# A minibinder against a Marispirochaeta glutaredoxin domain

The binder covered a surface of the glutaredoxin domain-containing protein from Marispirochaeta made up of a loop with an exposed phenylalanine, a lysine-rich helical stretch and a second, largely hydrophobic loop. All structures and binding outcomes here are computed predictions, with no experimental measurement behind them.

Target sequence: MKADYTKPEGGLETPELTLYGLSFCDHCREAKELLESMGLSFRYLQVDRLPKKEIVRIKRKIEPAGGKSIVYPVLKTDNDFLYGFDQTIWQQKLRQAAEVR

Starting binder sequence: SRARRILIRVLEFRASVGDDEEARDYADTFFESRAMARAARVLRDSAEGMRDGTLDPEEAYERFDRALREALSPRKYRALLESLEAFLRQAAQ

Predicted structure:
Amino acid sequence: MKADYTKPEGGLETPELTLYGLSFCDHCREAKELLESMGLSFRYLQVDRLPKKEIVRIKRKIEPAGGKSIVYPVLKTDNDFLYGFDQTIWQQKLRQAAEVR
Amino acid sequence: SRARRILIRVLEFRASVGDDEEARDYADTFFESRAMARAARVLRDSAEGMRDGTLDPEEAYERFDRALREALSPRKYRALLESLEAFLRQAAQ
């Protein structure tokens, strides 16, 4: 008897993506729709819906350098943050990340 | 009106947080989209005026309502009211 088996291959690894948005935010919705249209897996967090202690923690985690205000939405990739939605820029950056994989 | 009731509740909640920075961040974060930056400032300033007794609540409502209507189309203003009701329900827990 031979153990039959074809094991699942290791798949392509996608970058871990987290989209930080607000519950009432048109650009946040547009960013979410772009990521979905590109077939990407991502975690979506509505920062304003988090518990109070988590809001403070998350805002510290995602705030830009130099004391600048957070511009929503924020996309965290493995190596970078994108602040403020721009469809062309986000598509280009995300395509480049997928090609490295 | 429904809009007046909702907006007064938002102002009252923001006034109630006082110097509690976590509660203040919670109350403010909903309004931090770029489109609502001016209305968010009006909310904070008007709620502080209500808290310290220097601003009448009806005037606070009128300022906040005007800032929202200047920032949003009529359709988006109506959608905002729906979202604010959800925000207020979460704030009450």

The 93-residue binder laid helix 2 along target K52, I55, V56 and K59. The loop after it reached target F24, V71 and Y72, while helix 5 met target F24, D26 and R49. Each variant was built on the baseline, the best design up to that point, and only a predicted improvement replaced it.

## The loop and helix 5 around target F24

F30Y, E32L and A86R together left the binder a much weaker one by prediction. In the binder's loop, F30 had rested against target F24 and D48, and E32 had formed a salt bridge with target K59; A86, in helix 5, had no stable contact. The variant could not be placed reliably on the target, so no single change could be blamed.

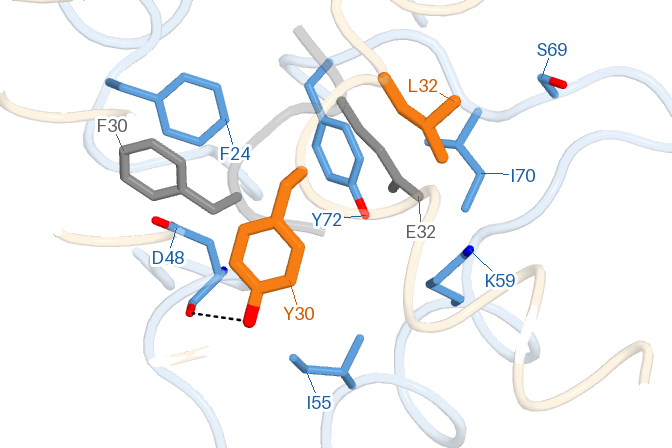
F30Y and E32L near target F24, D48, K59 and Y72, with old side chains in gray, new ones in orange and target residues in blue. These views use one predicted model apiece and draw its polar contacts as dashes; the discussion ignores those that don't recur across predictions.

For K76N, the predicted affinity was an improvement over the baseline. The helix 5 lysine had formed a salt bridge with target D26. The shorter, neutral asparagine hydrogen-bonded to D26 and also lay against target F24, which may have given a closer fit.

Elsewhere, binder D25 gained a salt bridge and a backbone hydrogen bond to target K59, and the backbones of binder E32 and target Y72 became hydrogen-bonded. Binder T29 left target V47 and D48, and binder L72 left target F24. K76N was carried forward.

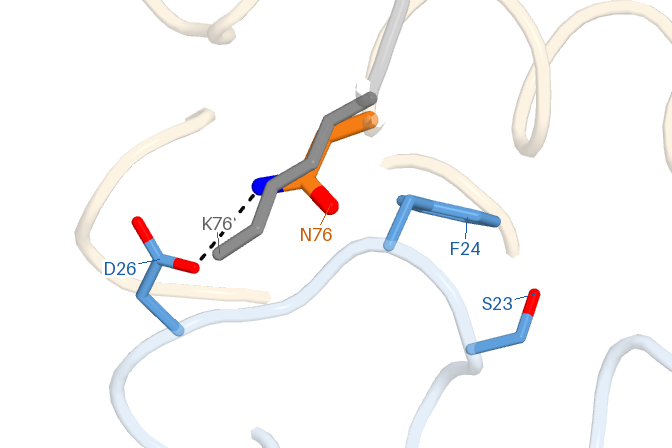
K76N beside target S23, F24 and D26, with the old binder laid onto the new pose.

The E32V, R34Y and L80F variant was predicted to bind the target far worse. Binder V32 only grazed target S69 and I70, without the glutamate's salt bridge or the backbone bond to target Y72. Binder R34 had lain against target G84 and hydrogen-bonded to the F85 backbone; the tyrosine sat by target L22 and Y72 instead. Binder F80 kept the leucine's contact with target F24, so the loop seemed the likelier source of trouble.

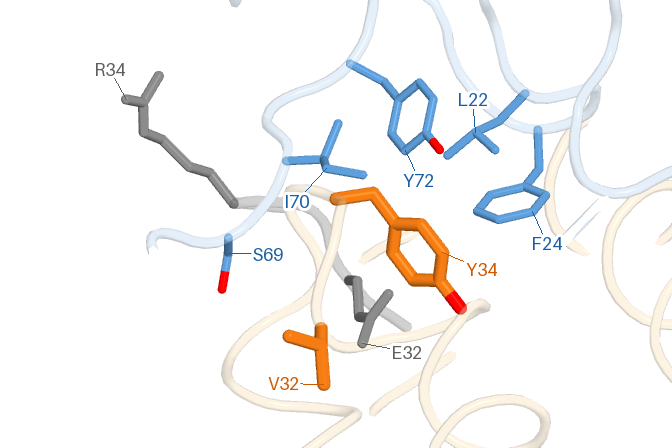
R34Y and E32V near target L22, I70 and Y72, with the old binder laid onto the new pose.

The F30V, E32L and R34E variant, set against the baseline, was a far weaker binder in the model. The smaller binder V30 scarcely reached target F24, L32 lacked the bonds to target K59 and Y72, and E34 lay against target V71, away from G84 and F85. Helix 2 also lost contacts with target V56 and K59, suggesting that the disturbance spread beyond the loop.

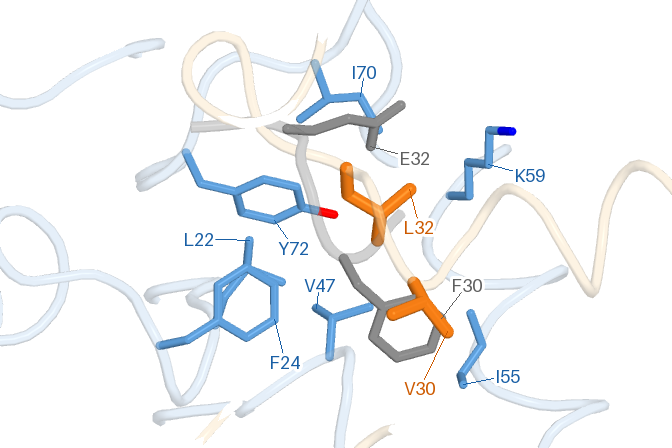
E32L and F30V near target F24, K59, I70 and Y72.

## Helices 2 and 5

Introduced into the binder, D25G, Y26D and L80Y severely compromised its predicted affinity. No dependable pose emerged. The changes removed the acid paired with target K59, put a charge where a ring had covered target K52 and I55, and placed a larger, more polar group at the position facing target F24. Glycine may also have destabilized helix 2.

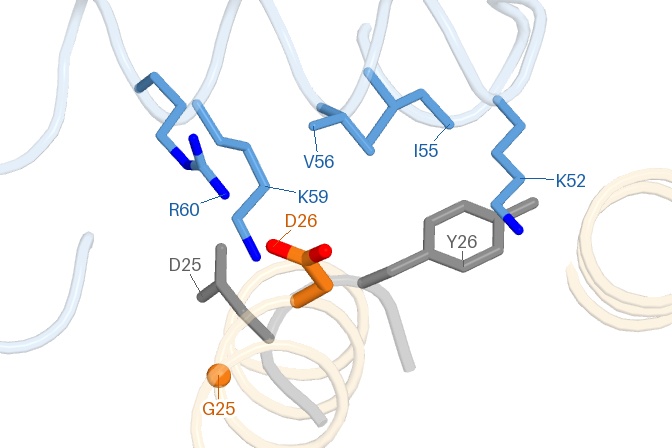
Y26D and D25G near target K52, I55 and K59, with the variant laid onto the earlier design's pose.

The predicted outcome for S83N, compared with the baseline, was a large loss. Binder S83, in helix 5, had nestled against target D48 and hydrogen-bonded to it. Asparagine kept a hydrogen bond to D48 and added one to target S23, but no longer had the close packing. The site may have had little room for a longer side chain, even one able to form extra bonds.

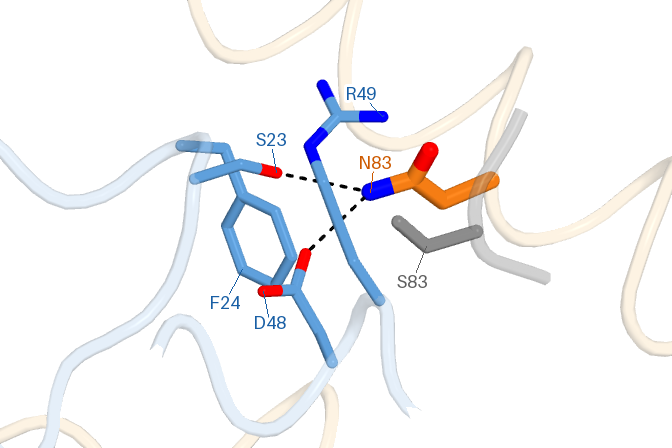
S83N among target S23, F24, D48 and R49.

Y26V, A79I and L80F left an equally good binder by prediction. Binder V26 still covered target K52 and I55, suggesting that a ring was unnecessary there. In helix 5, I79 settled against target S23 and F24, which alanine had only brushed, and F80 stayed on F24. The fuller contact brought no net gain in this combination, and the baseline stood.

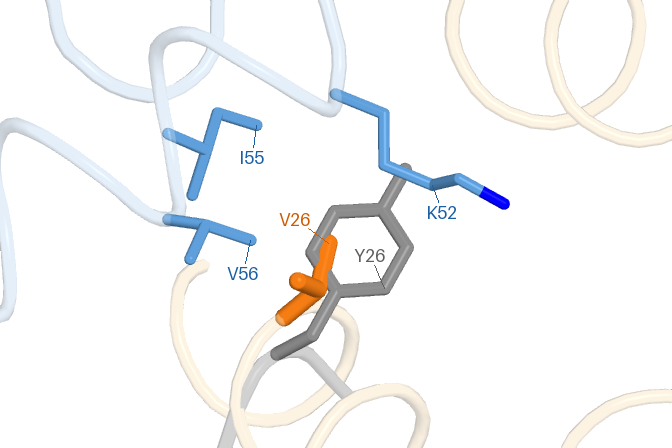
Y26V beside target K52, I55 and V56.

For Y26F, F30W and L80F, predicted affinity showed no real departure from the baseline. Each new ring kept its predecessor's partners: binder F26 met target K52 and I55, W30 met target F24 and D48, and F80 met target F24. These positions appeared to accept some exchange among hydrophobic side chains.

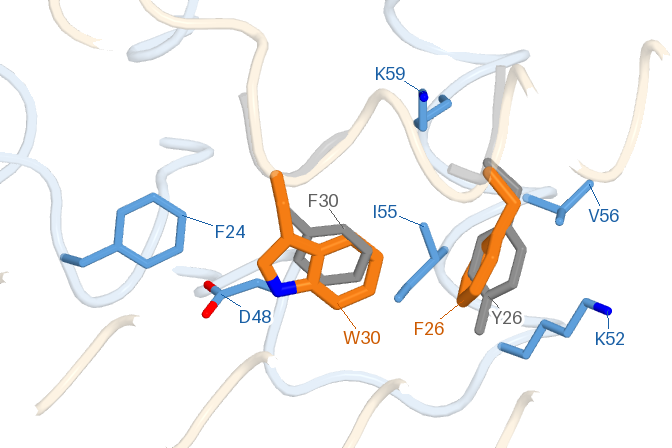
F30W and Y26F near target F24, D48, K52 and I55.

With A79Q, L80N and S83W, the binder was expected to bind the target much worse. Binder Q79 hardly reached target F24, while N80 presented a polar amide to that ring in place of leucine. Binder W83 hydrogen-bonded to target S23 and D48 and lay against F24 and D48, but binder F30 lost F24 and binder D25 lost its salt bridge to target K59. Crowding and poorer hydrophobic cover were both plausible causes.

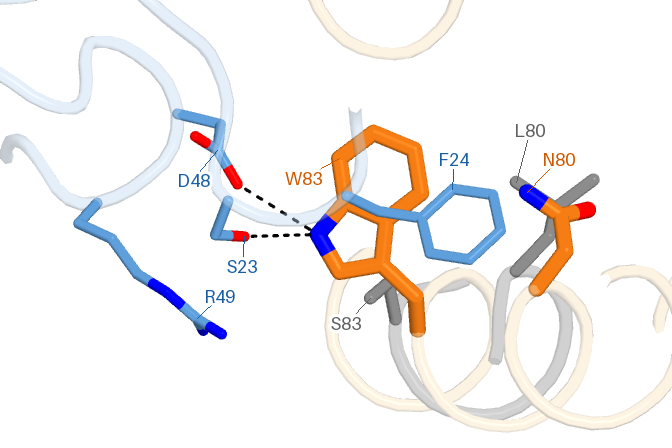
S83W and L80N near target S23, F24 and D48, with the old binder laid onto the new pose.

The E22D, L80F and Q90E variant was predicted to be an equivalent binder to the baseline. In helix 2, the shorter D22 kept a salt bridge with target R60 but no longer reached target V56. In helix 5, E90 lay against target P51 and K52 and hydrogen-bonded to the K52 backbone, just as glutamine had. Binder F80 remained on target F24, while binder F30 lost that contact without a net penalty.

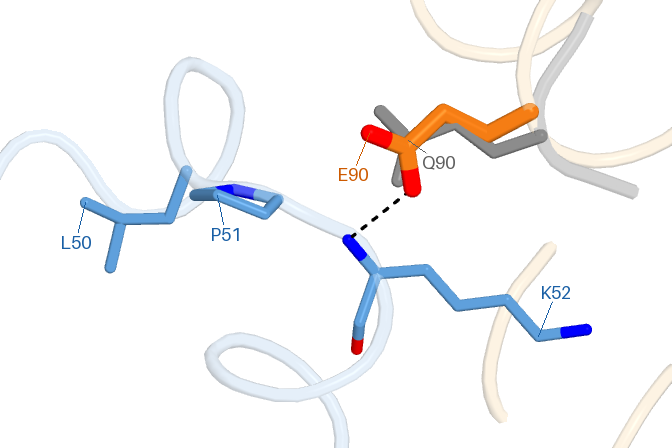
Q90E beside target L50, P51 and K52.

## The surface around target K59 and Y72

Introduced alone, E32V sharply lowered the predicted affinity. Valine touched target I70 and Y72, but both the salt bridge to target K59 and the backbone bond to Y72 were gone. Binder R34 also lost its hydrogen bond to the target F85 backbone. Valine branches close to the main chain, and may have kept the loop from seating properly.

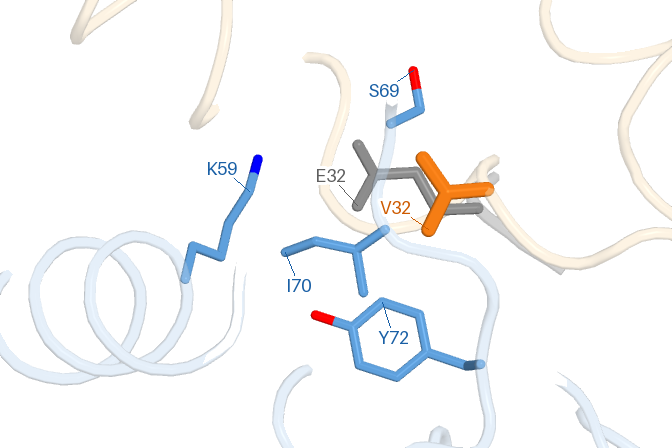
E32V near target K59, I70 and Y72.

The computed outcome for D25E, E32S and A79L was a wash against the baseline. Binder S32 gave up the salt bridge yet kept the backbone bond to target Y72. Binder E25 touched target K59 without the aspartate's bonds, binder T29 lost K59 as well, and binder L79 rested on target F24. Beside E32V, this suggested that backbone pairing mattered more than the charge at binder position 32.

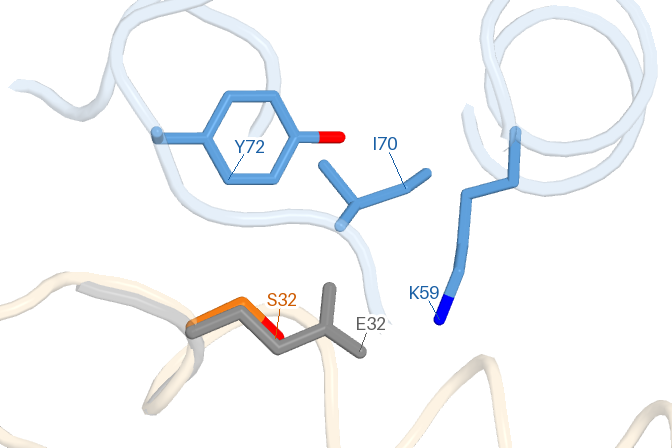
E32S near target K59, I70 and Y72.

Y26E, T29S and L80K left a far weaker binder in the prediction, with no trustworthy pose. Binder Y26 and T29 had both covered target I55, and binder L80 had covered target F24. Two charges and the loss of threonine's methyl group probably suited these hydrophobic patches poorly, though their effects were not separated.

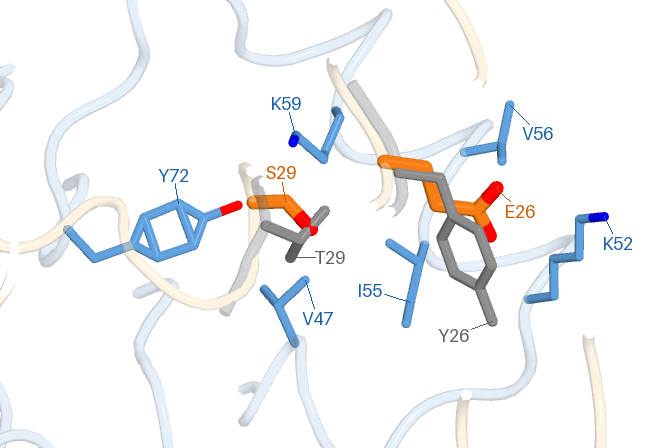
T29S and Y26E near target K52, I55 and K59, with the variant laid onto the earlier design's pose.

## Helix 5 from target F24 to K52

For S83Y, predicted affinity declined steeply from the baseline. The tyrosine traded serine's bond with target D48 for contacts with target S23, F24 and R49, including a hydrogen bond to R49. Binder F30 and N76 both came off target F24, and binder E32 lost its backbone bond to target Y72. As with asparagine and tryptophan, extra bulk here seemed to cost more than the new contacts returned.

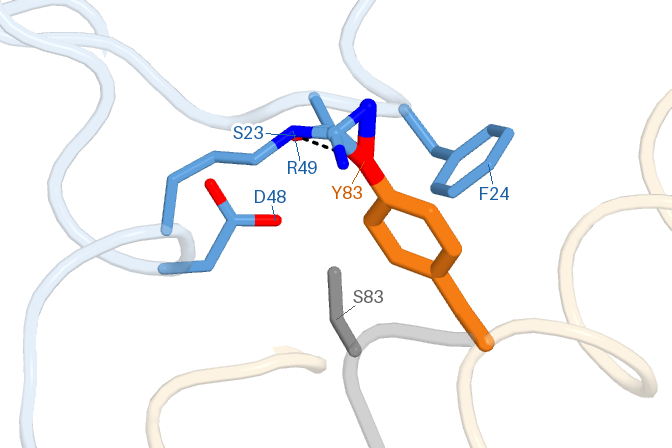
S83Y among target S23, F24, D48 and R49.

The E12A, A79I and Q90E variant was predicted to bind the target better. Binder I79 filled in against target S23 and F24, where alanine had made only glancing contact. Binder E90 kept glutamine's contacts with target P51 and K52, and its charge may have suited the nearby lysines. Position 12, in the binder's helix 1, had no stable target contact before or after.

A79I and Q90E had each appeared in a variant with no predicted gain, and E12A was never tried alone, so the credit could not be assigned. All three were carried into the new baseline.

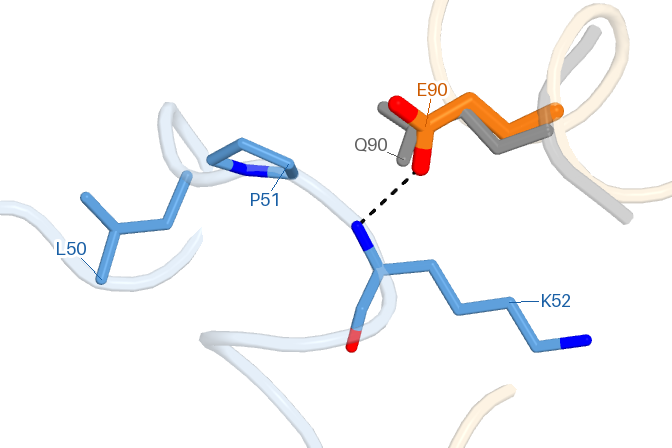
Q90E next to target L50, P51 and K52.

## The binder's loop and the flanking helices

Set against this baseline, the Y26V, S33T and L80F variant was an equivalent binder in the model. Binder V26 again covered target K52 and I55, and F80 again met target F24. In the loop, S33 had only skimmed target V71 and Y72; threonine touched target C25 instead, with no net benefit.

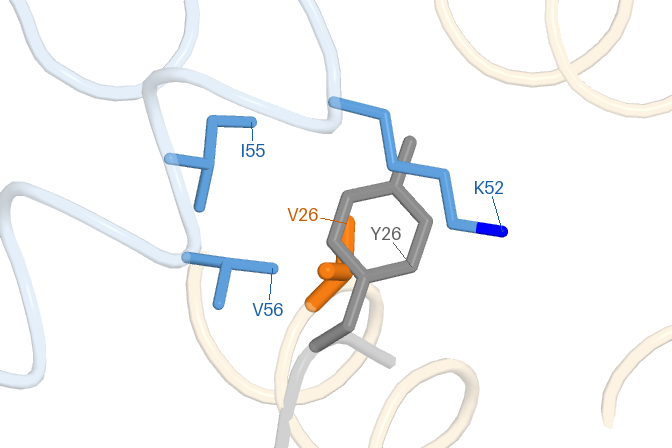
Y26V near target K52, I55 and V56.

Introduced alone, E32A conserved the predicted affinity. Alanine stayed against target Y72 and kept the backbone bond. The salt bridge to target K59 disappeared, as did hydrogen bonds to K59 from binder D25 and T29. The glutamate's charge was therefore dispensable in the model, which pointed to shape as the likely problem with valine and leucine.

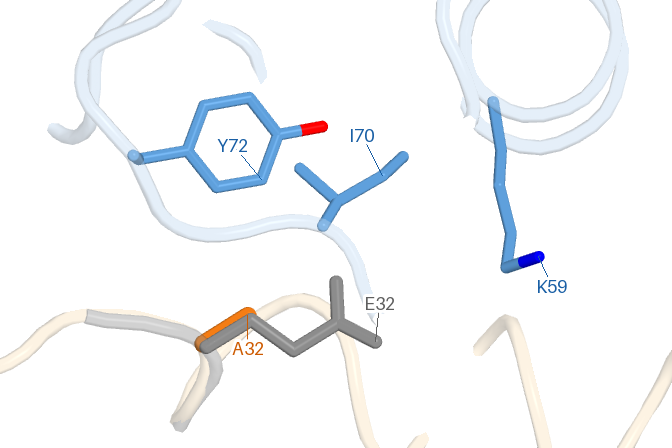
E32A near target K59, I70 and Y72.

The predicted outcome for R34F, I79W and E90Y was a heavy loss relative to the baseline. Large rings replaced binder residues that had met target G84 and F85, S23 and F24, and P51 and K52, respectively. They may have been too bulky, but without a credible pose the cause remained open.

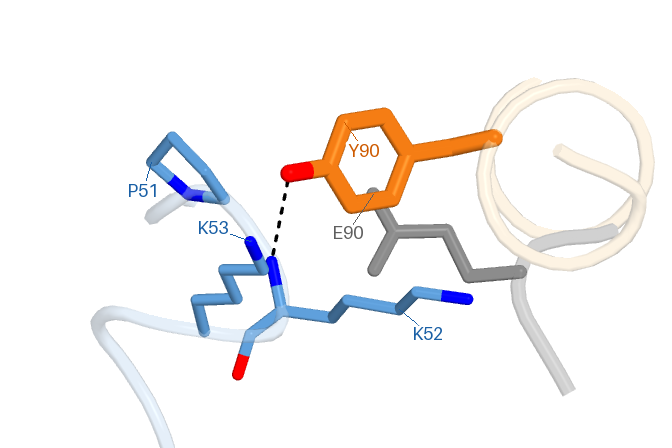
E90Y near target P51, K52 and K53.

S33A left the binder a weaker one by prediction. Serine had made only faint contact with target V71 and Y72, and alanine was similarly loose against target L22, C25 and Y72. Binder F30 lost target F24, but that had also happened in a variant with no net penalty, so the contacts did not explain the decline.

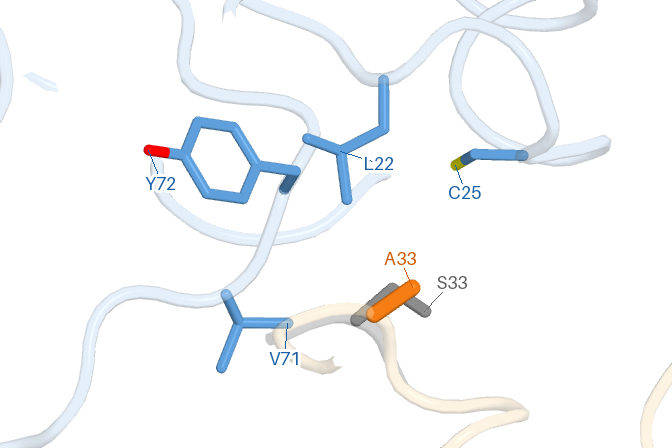
S33A near target L22, C25, V71 and Y72.

## The whole interface

The best design carried E12A, K76N, A79I and Q90E. It had a confidently modelled interface and was predicted to bind better than the starting design.

Final binder sequence: SRARRILIRVLAFRASVGDDEEARDYADTFFESRAMARAARVLRDSAEGMRDGTLDPEEAYERFDRALREALSPRNYRILLESLEAFLREAAQ

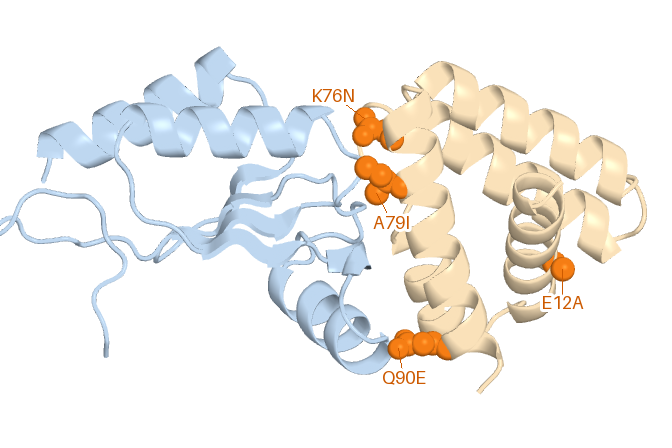
The final complex, with the target in pale blue, the binder in pale orange and side chains that differ from the start as orange spheres.

The predictions favored hydrophobic cover for target F24 from binder positions 30, 79 and 80, with asparagine preferred over lysine at 76, beside target D26. Phenylalanine or tryptophan served at binder 30, and leucine or phenylalanine at 80. Against target K52 and I55, binder 26 accepted tyrosine, phenylalanine or valine, supported by T29. Variants with charges at binder 26 or more polar groups at 80 fared badly, though always alongside other changes.

Binder 83 called for a small serine against target D48, as every larger replacement was disfavored. Binder 32 appeared to need a residue that allowed backbone pairing with target Y72: glutamate, serine or alanine, avoiding valine and probably leucine. Serine or threonine suited binder 33, and R34 was best retained near target G84 and F85, although it was never changed alone. At the edges, binder D25 and E90 met target K59 and K52, and both positions tolerated a similar side chain. Overall, the predictions favored a close fit around target F24 and an undisturbed binder loop over added bulk or any single salt bridge.